# Nanobody substitutions against a Cytophagales cytochrome c

The target is cytochrome c from Cytophagales: MIQKSILWASFMYFFLFSCESLTSEQKAELDRGREVYLTHCVSCHGDKGDGMGGAYPTLIKPEILEAHTARSVTLIKQGSGFEAGMKPIDLTNQEIVEVVNYIQNTWGNKAPFLTEKQIQDIL

The starting nanobody, numbered sequentially along its chain: QVQLVESGGGLVQAGGTLKLSCAASGSISGIYDMAWYRQAPGKQRELVASIWLDGVTDYADSVKGRFTISKDNAENTLYLRMNSLKPEDTAVYYCKARRLRRGGAGLYWGQGTQVTVSS

This is the structural model for those sequences.
Amino acid sequence: MIQKSILWASFMYFFLFSCESLTSEQKAELDRGREVYLTHCVSCHGDKGDGMGGAYPTLIKPEILEAHTARSVTLIKQGSGFEAGMKPIDLTNQEIVEVVNYIQNTWGNKAPFLTEKQIQDIL
Amino acid sequence: QVQLVESGGGLVQAGGTLKLSCAASGSISGIYDMAWYRQAPGKQRELVASIWLDGVTDYADSVKGRFTISKDNAENTLYLRMNSLKPEDTAVYYCKARRLRRGGAGLYWGQGTQVTVSS
Repeated sequence: MIQKSILWASFMYFFLFSCESLTSEQKAELDRGREVYLTHCVSCHGDKGDGMGGAYPTLIKPEILEAHTARSVTLIKQGSGFEAGMKPIDLTNQEIVEVVNYIQNTWGNKAPFLTEKQIQDIL
Repeated sequence: QVQLVESGGGLVQAGGTLKLSCAASGSISGIYDMAWYRQAPGKQRELVASIWLDGVTDYADSVKGRFTISKDNAENTLYLRMNSLKPEDTAVYYCKARRLRRGGAGLYWGQGTQVTVSS
């Protein structure tokens, strides 16, 4: 929508953006989360999060629910518990937050940013 | 507070079938994973099968192809259908749930149901 009010600095944002809601702090967090992903996750889940056959599932979901977030945090910290399943990854709670936020906000995924305090409710 | 009550265990001949049930009640909102464990005499409790709230399932290699975990969300009941039972499946079977809770996940266990498979 073109607005005659585009001279108002705050309203220029509405005309040009719709998807540019991330703060610079959030963008920096996603960059750190990407580094965690590339170090610990990419060999199994791929650089686009699409997994590898039945062995390594896709991380891309049409909708991210709280249960999906709880599962991701739990699998990273504790593993699946099965001999042939995903093993725990030795990450700090901050690194878990960063990588989960990256996974849940890339490749078309979208979810509210997880905080470190919220991990305490999951673990 | 979550209560888990197992049922459906019993004595069955090798090759037979059983279906275990675990009825969940109480503060069940926020349960994000449920599982079946088993413990044979003199052994550690082992994970048999798990199901996540989004429907993803996993199984121990020793039961893959024979056991099926499922959940009826309307009845808040977890199931384990056990086909082609073997004497080594003899154990007490336990239902476990994890629930979102402030200060750490709530972990809940049922009392267990005995499964005995005769040769």

All structures here are computer models, and every effect on binding is predicted from their interfaces rather than measured.

1. What happens when the nanobody takes D54I and L100E together? In the starting design, our first reference, D54 in CDR2 rests against the target's H68 and forms a salt bridge with its R71, while L100 in CDR3 touches the target's I122. Predicted affinity is far lower, so the reference stays. No reliable binding pose emerges, which leaves no new contacts to inspect. Losing the salt bridge could matter, as could putting a negative charge near the target's acidic E66 and D121, but the pair does not separate these effects.

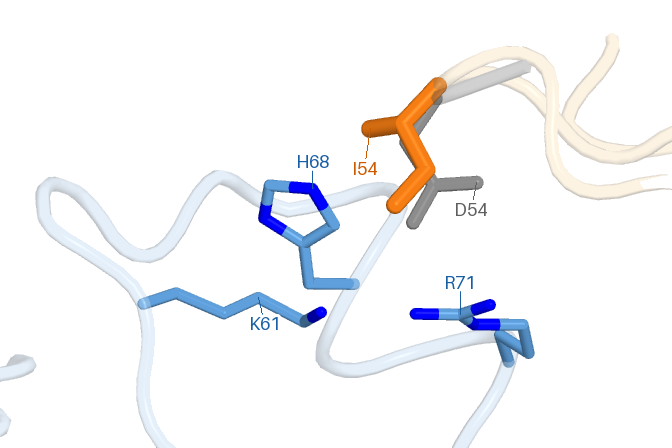
D54I overlaid on the earlier design's pose near target K61, H68 and R71, with the old side chain in gray, the new one in orange and target residues in blue. Throughout, dashed lines are the polar contacts of just the one model drawn; the text goes by what most predictions agree on, which may be fewer bonds.

2. How does I28T affect the design? The nanobody's I28 lies in CDR1 and has no consistent contact with the target. Predicted affinity is essentially unchanged, and the substitution is not kept. The smaller, more polar threonine makes no lasting contact either, which probably explains why the exchange matters so little.

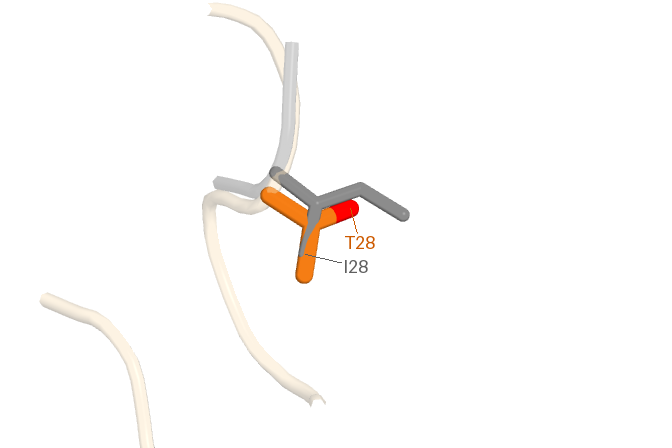
I28T, with no target residue close enough to be drawn.

3. What comes of pairing Y59D with R101Y? Y59 in CDR2 only grazes the target's F82, and R101 in CDR3 forms a hydrogen bond with the target's D121, backbone to backbone. The pair gives a much lower predicted affinity and is dropped. The modelled complex is too uncertain to read. Tyrosine could in principle make the same backbone bond, so the cause may lie in the lost positive charge near D121, or in replacing an aromatic residue with an acid at 59.

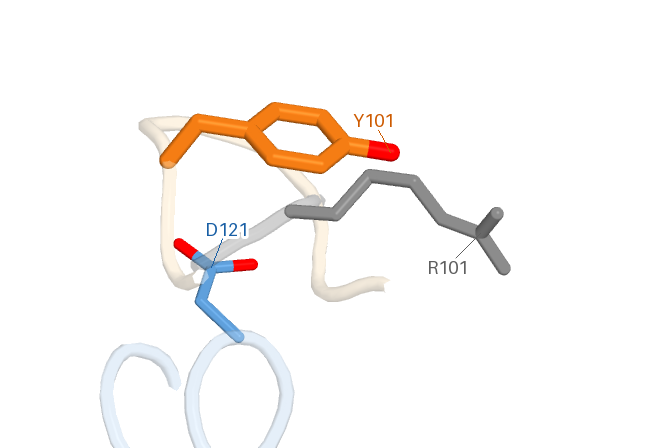
R101Y overlaid on the earlier design's pose, beside target D121.

4. What do D33Q and G103S do? D33 in CDR1 makes no steady contact with the target, and G103 in CDR3 just brushes the target's Q120 and D121. Predicted affinity is higher, and this design becomes the reference, carrying both substitutions forward. Neither Q33 nor S103 touches the target consistently, although the nanobody's R101 now lies against the target's L123. The contacts do little to explain the gain. Serine is less flexible than glycine and might steady CDR3, while glutamine removes a negative charge, but neither can be credited individually.

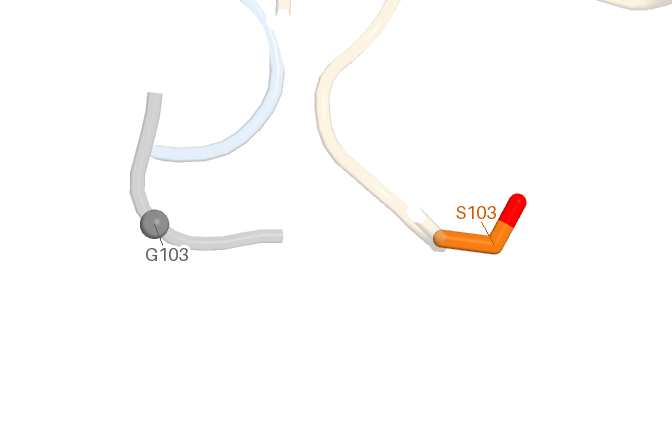
G103S, with the old nanobody overlaid on the new pose and no target residue close enough to be drawn.

5. How does the design respond to Y32S? In the reference, this CDR1 tyrosine sits against the target's A70 and forms hydrogen bonds with T74 and the backbone of I122. Predicted affinity falls sharply, and Y32 is retained. Serine no longer holds any contact with the target. The nanobody's D54 picks up a contact with A67, but in CDR3, R101 loses its hold on L123 and R102 loses a salt bridge with E66. Serine has a hydroxyl but little reach or bulk, so the ring probably matters both for covering A70 and for supporting the neighboring loop.

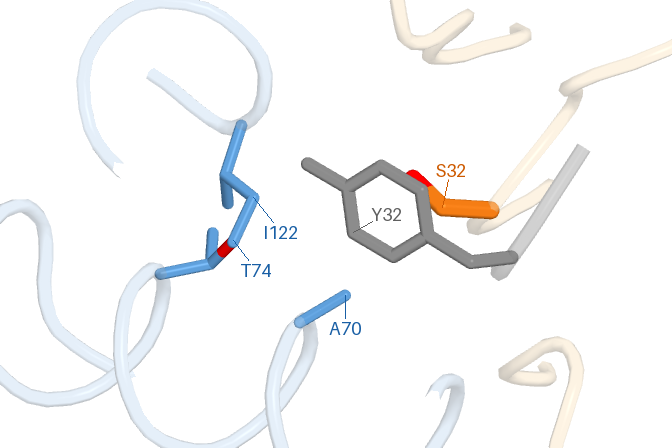
Y32S beside target A70, T74 and I122.

6. What is the effect of D58F with R98L? D58 in CDR2 lies against the target's F82, while R98 in CDR3 rests on its T74 and forms a hydrogen bond with Q78. This combination is far lower in predicted affinity and is set aside. It yields no dependable pose. Leucine cannot reproduce arginine's hydrogen bond, and a phenylalanine at 58 may crowd F82, so either substitution could be responsible.

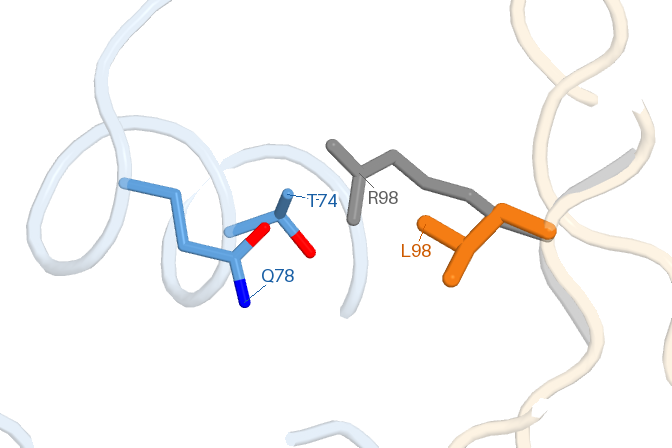
R98L overlaid on the earlier design's pose, near target T74 and Q78.

7. What does L100R change? The CDR3 leucine currently touches the target's E66 and I122. Predicted affinity stays about level, so the reference keeps its leucine. Arginine preserves the I122 contact and forms a salt bridge with the target's D121. The backbones of the nanobody's R101 and R102 also gain hydrogen bonds to D121, and Y32 gains contact with I122. However, R102 loses its salt bridge with E66. Positive charge seems acceptable on this acidic patch, but the gains and the loss may roughly cancel.

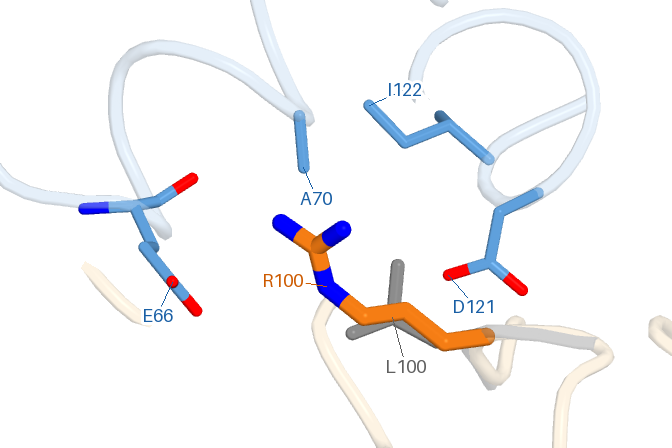
L100R among target E66, A70, D121 and I122.

8. How does L100Y compare? It replaces the same leucine, in contact with the target's E66 and I122. The result is a higher predicted affinity, and the design becomes the reference. Y100 lies against the target's E66, A70, D121 and I122, and forms a hydrogen bond with the backbone of E66. The backbones of the nanobody's R101 and R102 gain bonds to D121, and D54 regains its salt bridge with R71. Meanwhile, Y32 loses its bond to T74, and W52 loses contact with the target's L75. Arginine brought the same bonds to D121 without a benefit, so the likelier explanation is tyrosine's broad ring, which spans two target helices and carries a hydroxyl to anchor it.

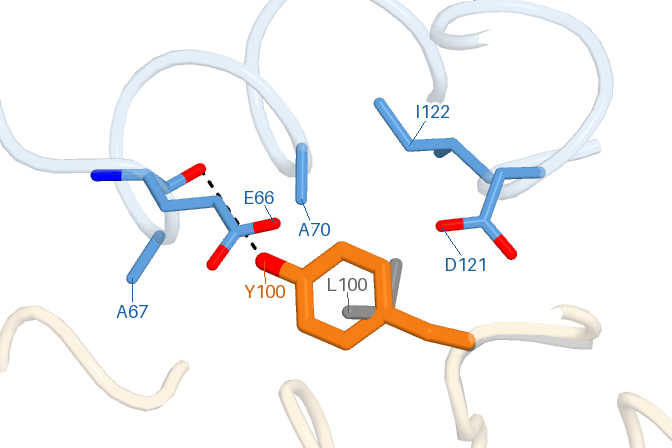
L100Y among target E66, A67, A70, D121 and I122.

9. What follows from D54L and R98V? D54 touches the target's H68 and pairs with R71, while R98 lies on T74 and bonds with Q78. Predicted affinity is much lower, leaving the reference in place. No trustworthy pose is available to show why. Both substitutions exchange a charged side chain for a hydrophobic one. As in design 6, R98 is gone, which casts suspicion on the loss of its bond to Q78, though leucine at 54 may contribute too.

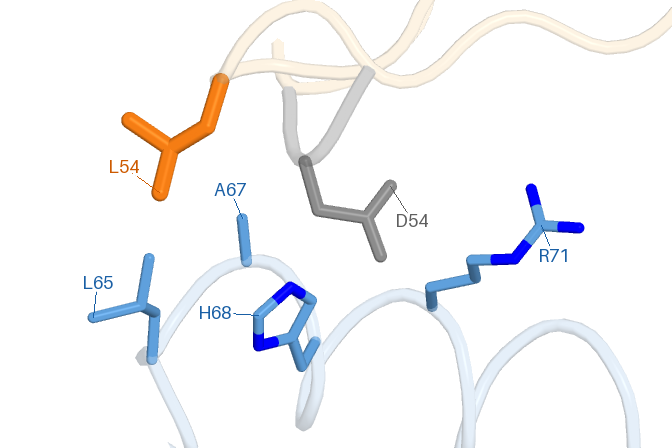
D54L near target L65, A67, H68 and R71.

10. What does V56S do in CDR2? The nanobody's V56 rests against the target's R71. With serine, predicted affinity is lower, so valine stays. S56 still touches R71, but that arginine switches its salt bridge from the nanobody's D54 to D58, and S50 loses contact with the target's F82. An arginine side chain has a long nonpolar stem, and valine probably covers it better than serine does, helping to hold the local arrangement together.

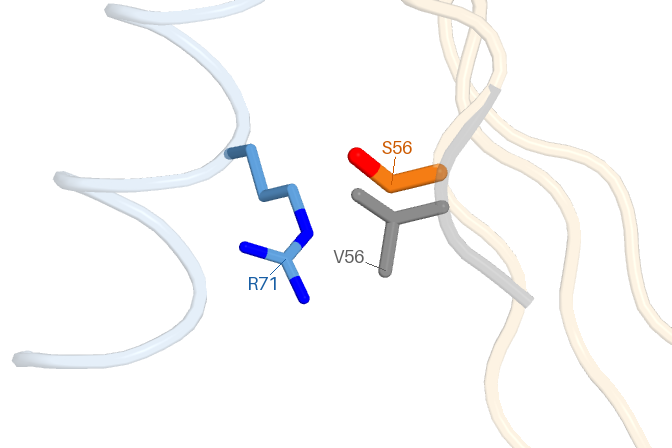
V56S beside target R71.

11. How do D54N and Y59F fare together? D54 has its contact with the target's H68 and its salt bridge with R71, while Y59 sits at the fringe of F82. Predicted affinity comes out lower, and neither substitution is kept. N54 still touches H68 but cannot form a salt bridge, and F59 remains marginal. As in design 10, R71 pairs with the nanobody's D58, and S50 parts from F82. Asparagine may give up the charge without offering nonpolar contact in return, although an effect of Y59F cannot be excluded.

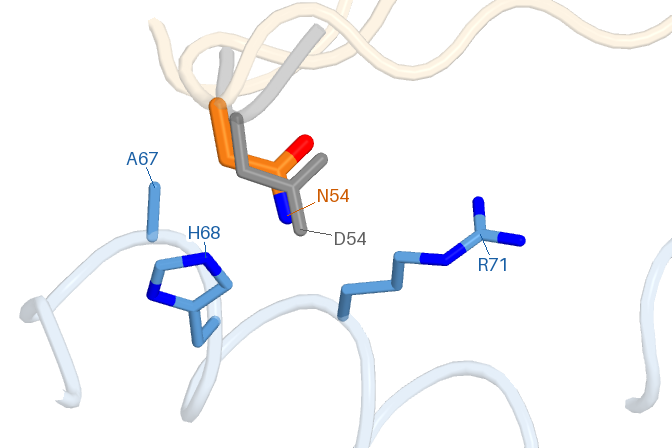
D54N near target A67, H68 and R71.

12. What about R98I combined with Y100D? In CDR3, R98 meets the target's T74 and Q78, while Y100 covers E66, A70, D121 and I122 and bonds to the E66 backbone. There is a large drop in predicted affinity, and the reference is unchanged. I98 only skims T74, Q78 and L123, and D100 hardly reaches D121. Elsewhere, the nanobody's Y32 loses its bond to I122, R101 loses a bond to D121, and S50 leaves F82. Both replacements are probably too short to do the earlier work, and aspartate, like the glutamate in design 1, brings negative charge to an acidic patch.

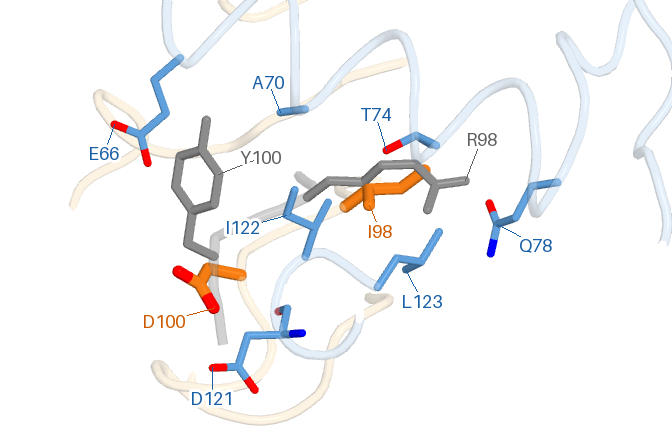
Y100D and R98I among target E66, A70, T74, Q78, D121, I122 and L123.

13. What results from R98N and R102K? R98 contacts the target's T74 and Q78. R102, also in CDR3, forms salt bridges with E66 and D121, rests on D121 and bonds to it through its own backbone. Predicted affinity is far below that of the reference, and both arginines stay. N98 makes only glancing contacts, while K102 touches D121 without either salt bridge. The nanobody's R101 gains a bond to the Q120 backbone, but Y32 loses its bond to I122, Y100 leaves D121, and S50 leaves F82. Polarity or charge alone seems insufficient: asparagine lacks arginine's length, and lysine lacks the broad head group that can engage two acids at once. How the loss divides between them is unknown.

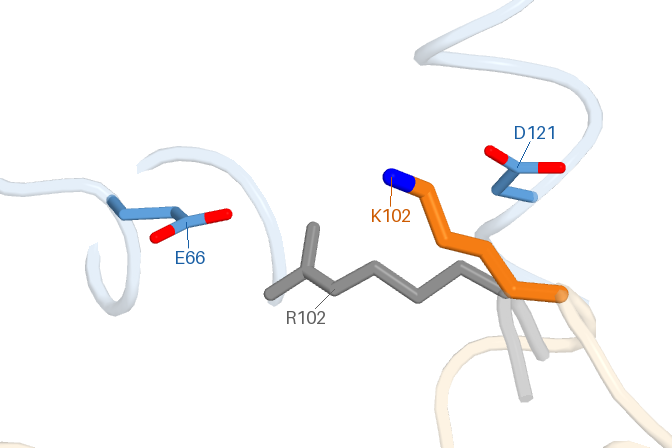
R102K near target E66 and D121.

14. What happens with Y32F and D54V? Y32 now touches the target's A70 and I122 and bonds to the I122 backbone, while D54 touches H68 and pairs with R71. Predicted affinity rises, making this the reference with both substitutions included. F32 keeps only the A70 contact, and V54 lies against A67 and H68. Neither the hydroxyl nor the salt bridge is therefore indispensable in this combination. Compared with design 5, the result suggests that the ring is what counts at 32. Valine may supply the nonpolar contact that asparagine lacked at 54. Isoleucine and leucine there appeared in much poorer designs, but each came with a CDR3 substitution, so their size is not necessarily to blame. The gain here belongs to the pair.

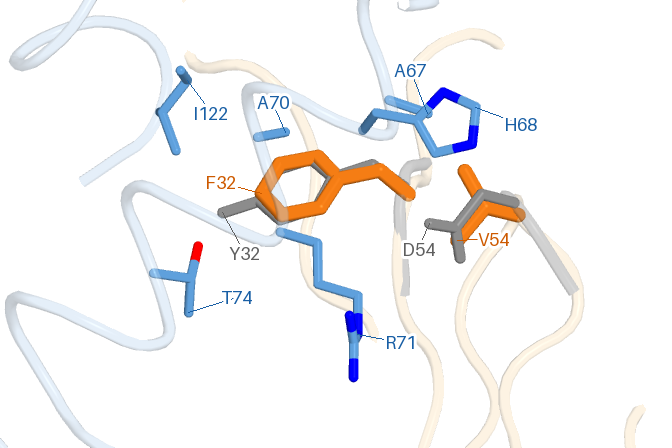
D54V and Y32F among target A67, H68, A70, R71, T74 and I122.

15. How does the design take S50H and D58N? Both of these CDR2 residues lie against the target's F82, which sits in a loop. Predicted affinity is sharply lower, so the pair is discarded. No convincing pose is found, and any explanation is tentative. Histidine may be too bulky for the space that serine occupies, while asparagine removes a charge that paired with the target's R71 in some other designs.

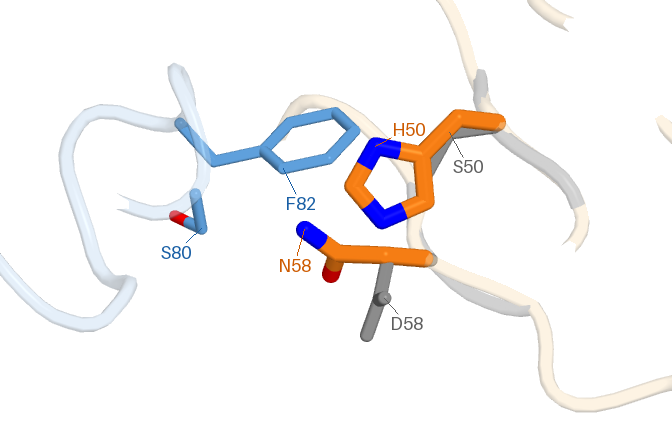
S50H and D58N overlaid on the earlier design's pose, near target S80 and F82.

16. What does R101E do to CDR3? R101 rests against the target's D121 and L123, bonds to D121 through its own backbone, and also bonds to the backbone of L123. The charge reversal leaves predicted affinity far lower, and arginine is retained. E101 keeps only the backbone-to-backbone bond with D121. The nanobody gains contacts from F32 to I122, D58 to R71 and G104 to Q120, but loses those from S50 to F82, L53 to A67 and R98 to Q78. Glutamate is shorter than arginine and is probably repelled by D121 and by the carboxylate that ends the modelled target chain at L123.

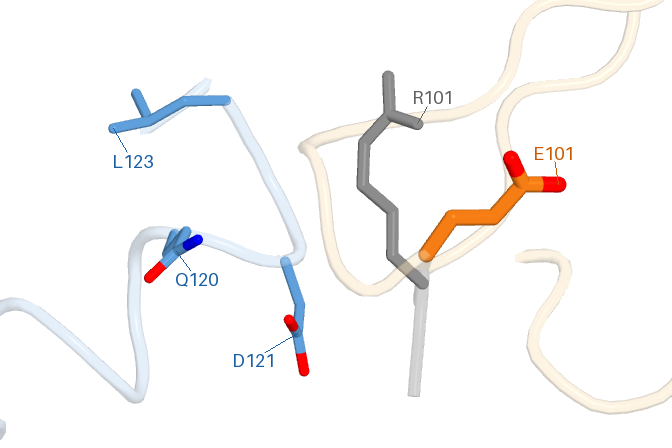
R101E near target Q120, D121 and L123.

The best design overall is design 14, which carries Y32F, D33Q, D54V, L100Y and G103S. Its predicted affinity is far higher than that of the starting nanobody, and its interface is modelled with confidence.

Its sequence: QVQLVESGGGLVQAGGTLKLSCAASGSISGIFQMAWYRQAPGKQRELVASIWLVGVTDYADSVKGRFTISKDNAENTLYLRMNSLKPEDTAVYYCKARRYRRSGAGLYWGQGTQVTVSS

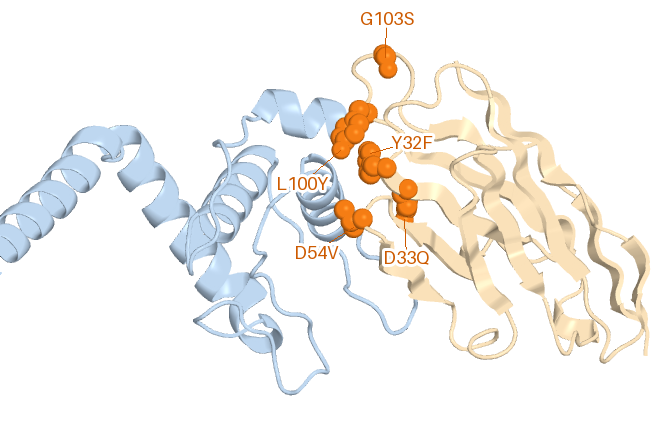
The final complex, with the target in pale blue, the nanobody in pale orange and the side chains that differ from the start as orange spheres.

Against this target, the predictions favor a CDR3 that combines an aromatic ring with long, positively charged side chains. Tyrosine at 100 spans the target's E66, A70, D121 and I122. Arginine at 101 holds D121 and L123, and arginine at 102 bridges E66 and D121. Arginine at 98 reaches T74 and Q78, and every design replacing it is predicted to bind far more weakly, although each also carries another substitution.

Along the target helix that includes A67 to T74, the predictions favor aromatic and nonpolar cover: a ring at nanobody position 32 over A70, valine at 54 against A67 and H68 (favored together with F32), and valine at 56 against R71. W52 and L53 add to this surface, while L47, S50, D58 and A60 surround the target's F82. Of these, W52, L53, L47 and A60 were never varied. Q33 and S103 are favored as a pair, without an evident contact to explain it.

The predictions argue most directly against serine at 32 or 56 and glutamate at 101. Evidence from paired substitutions also counts against an acid at 100, shorter side chains at 98, lysine at 102 and bulkier residues at 50 or 58.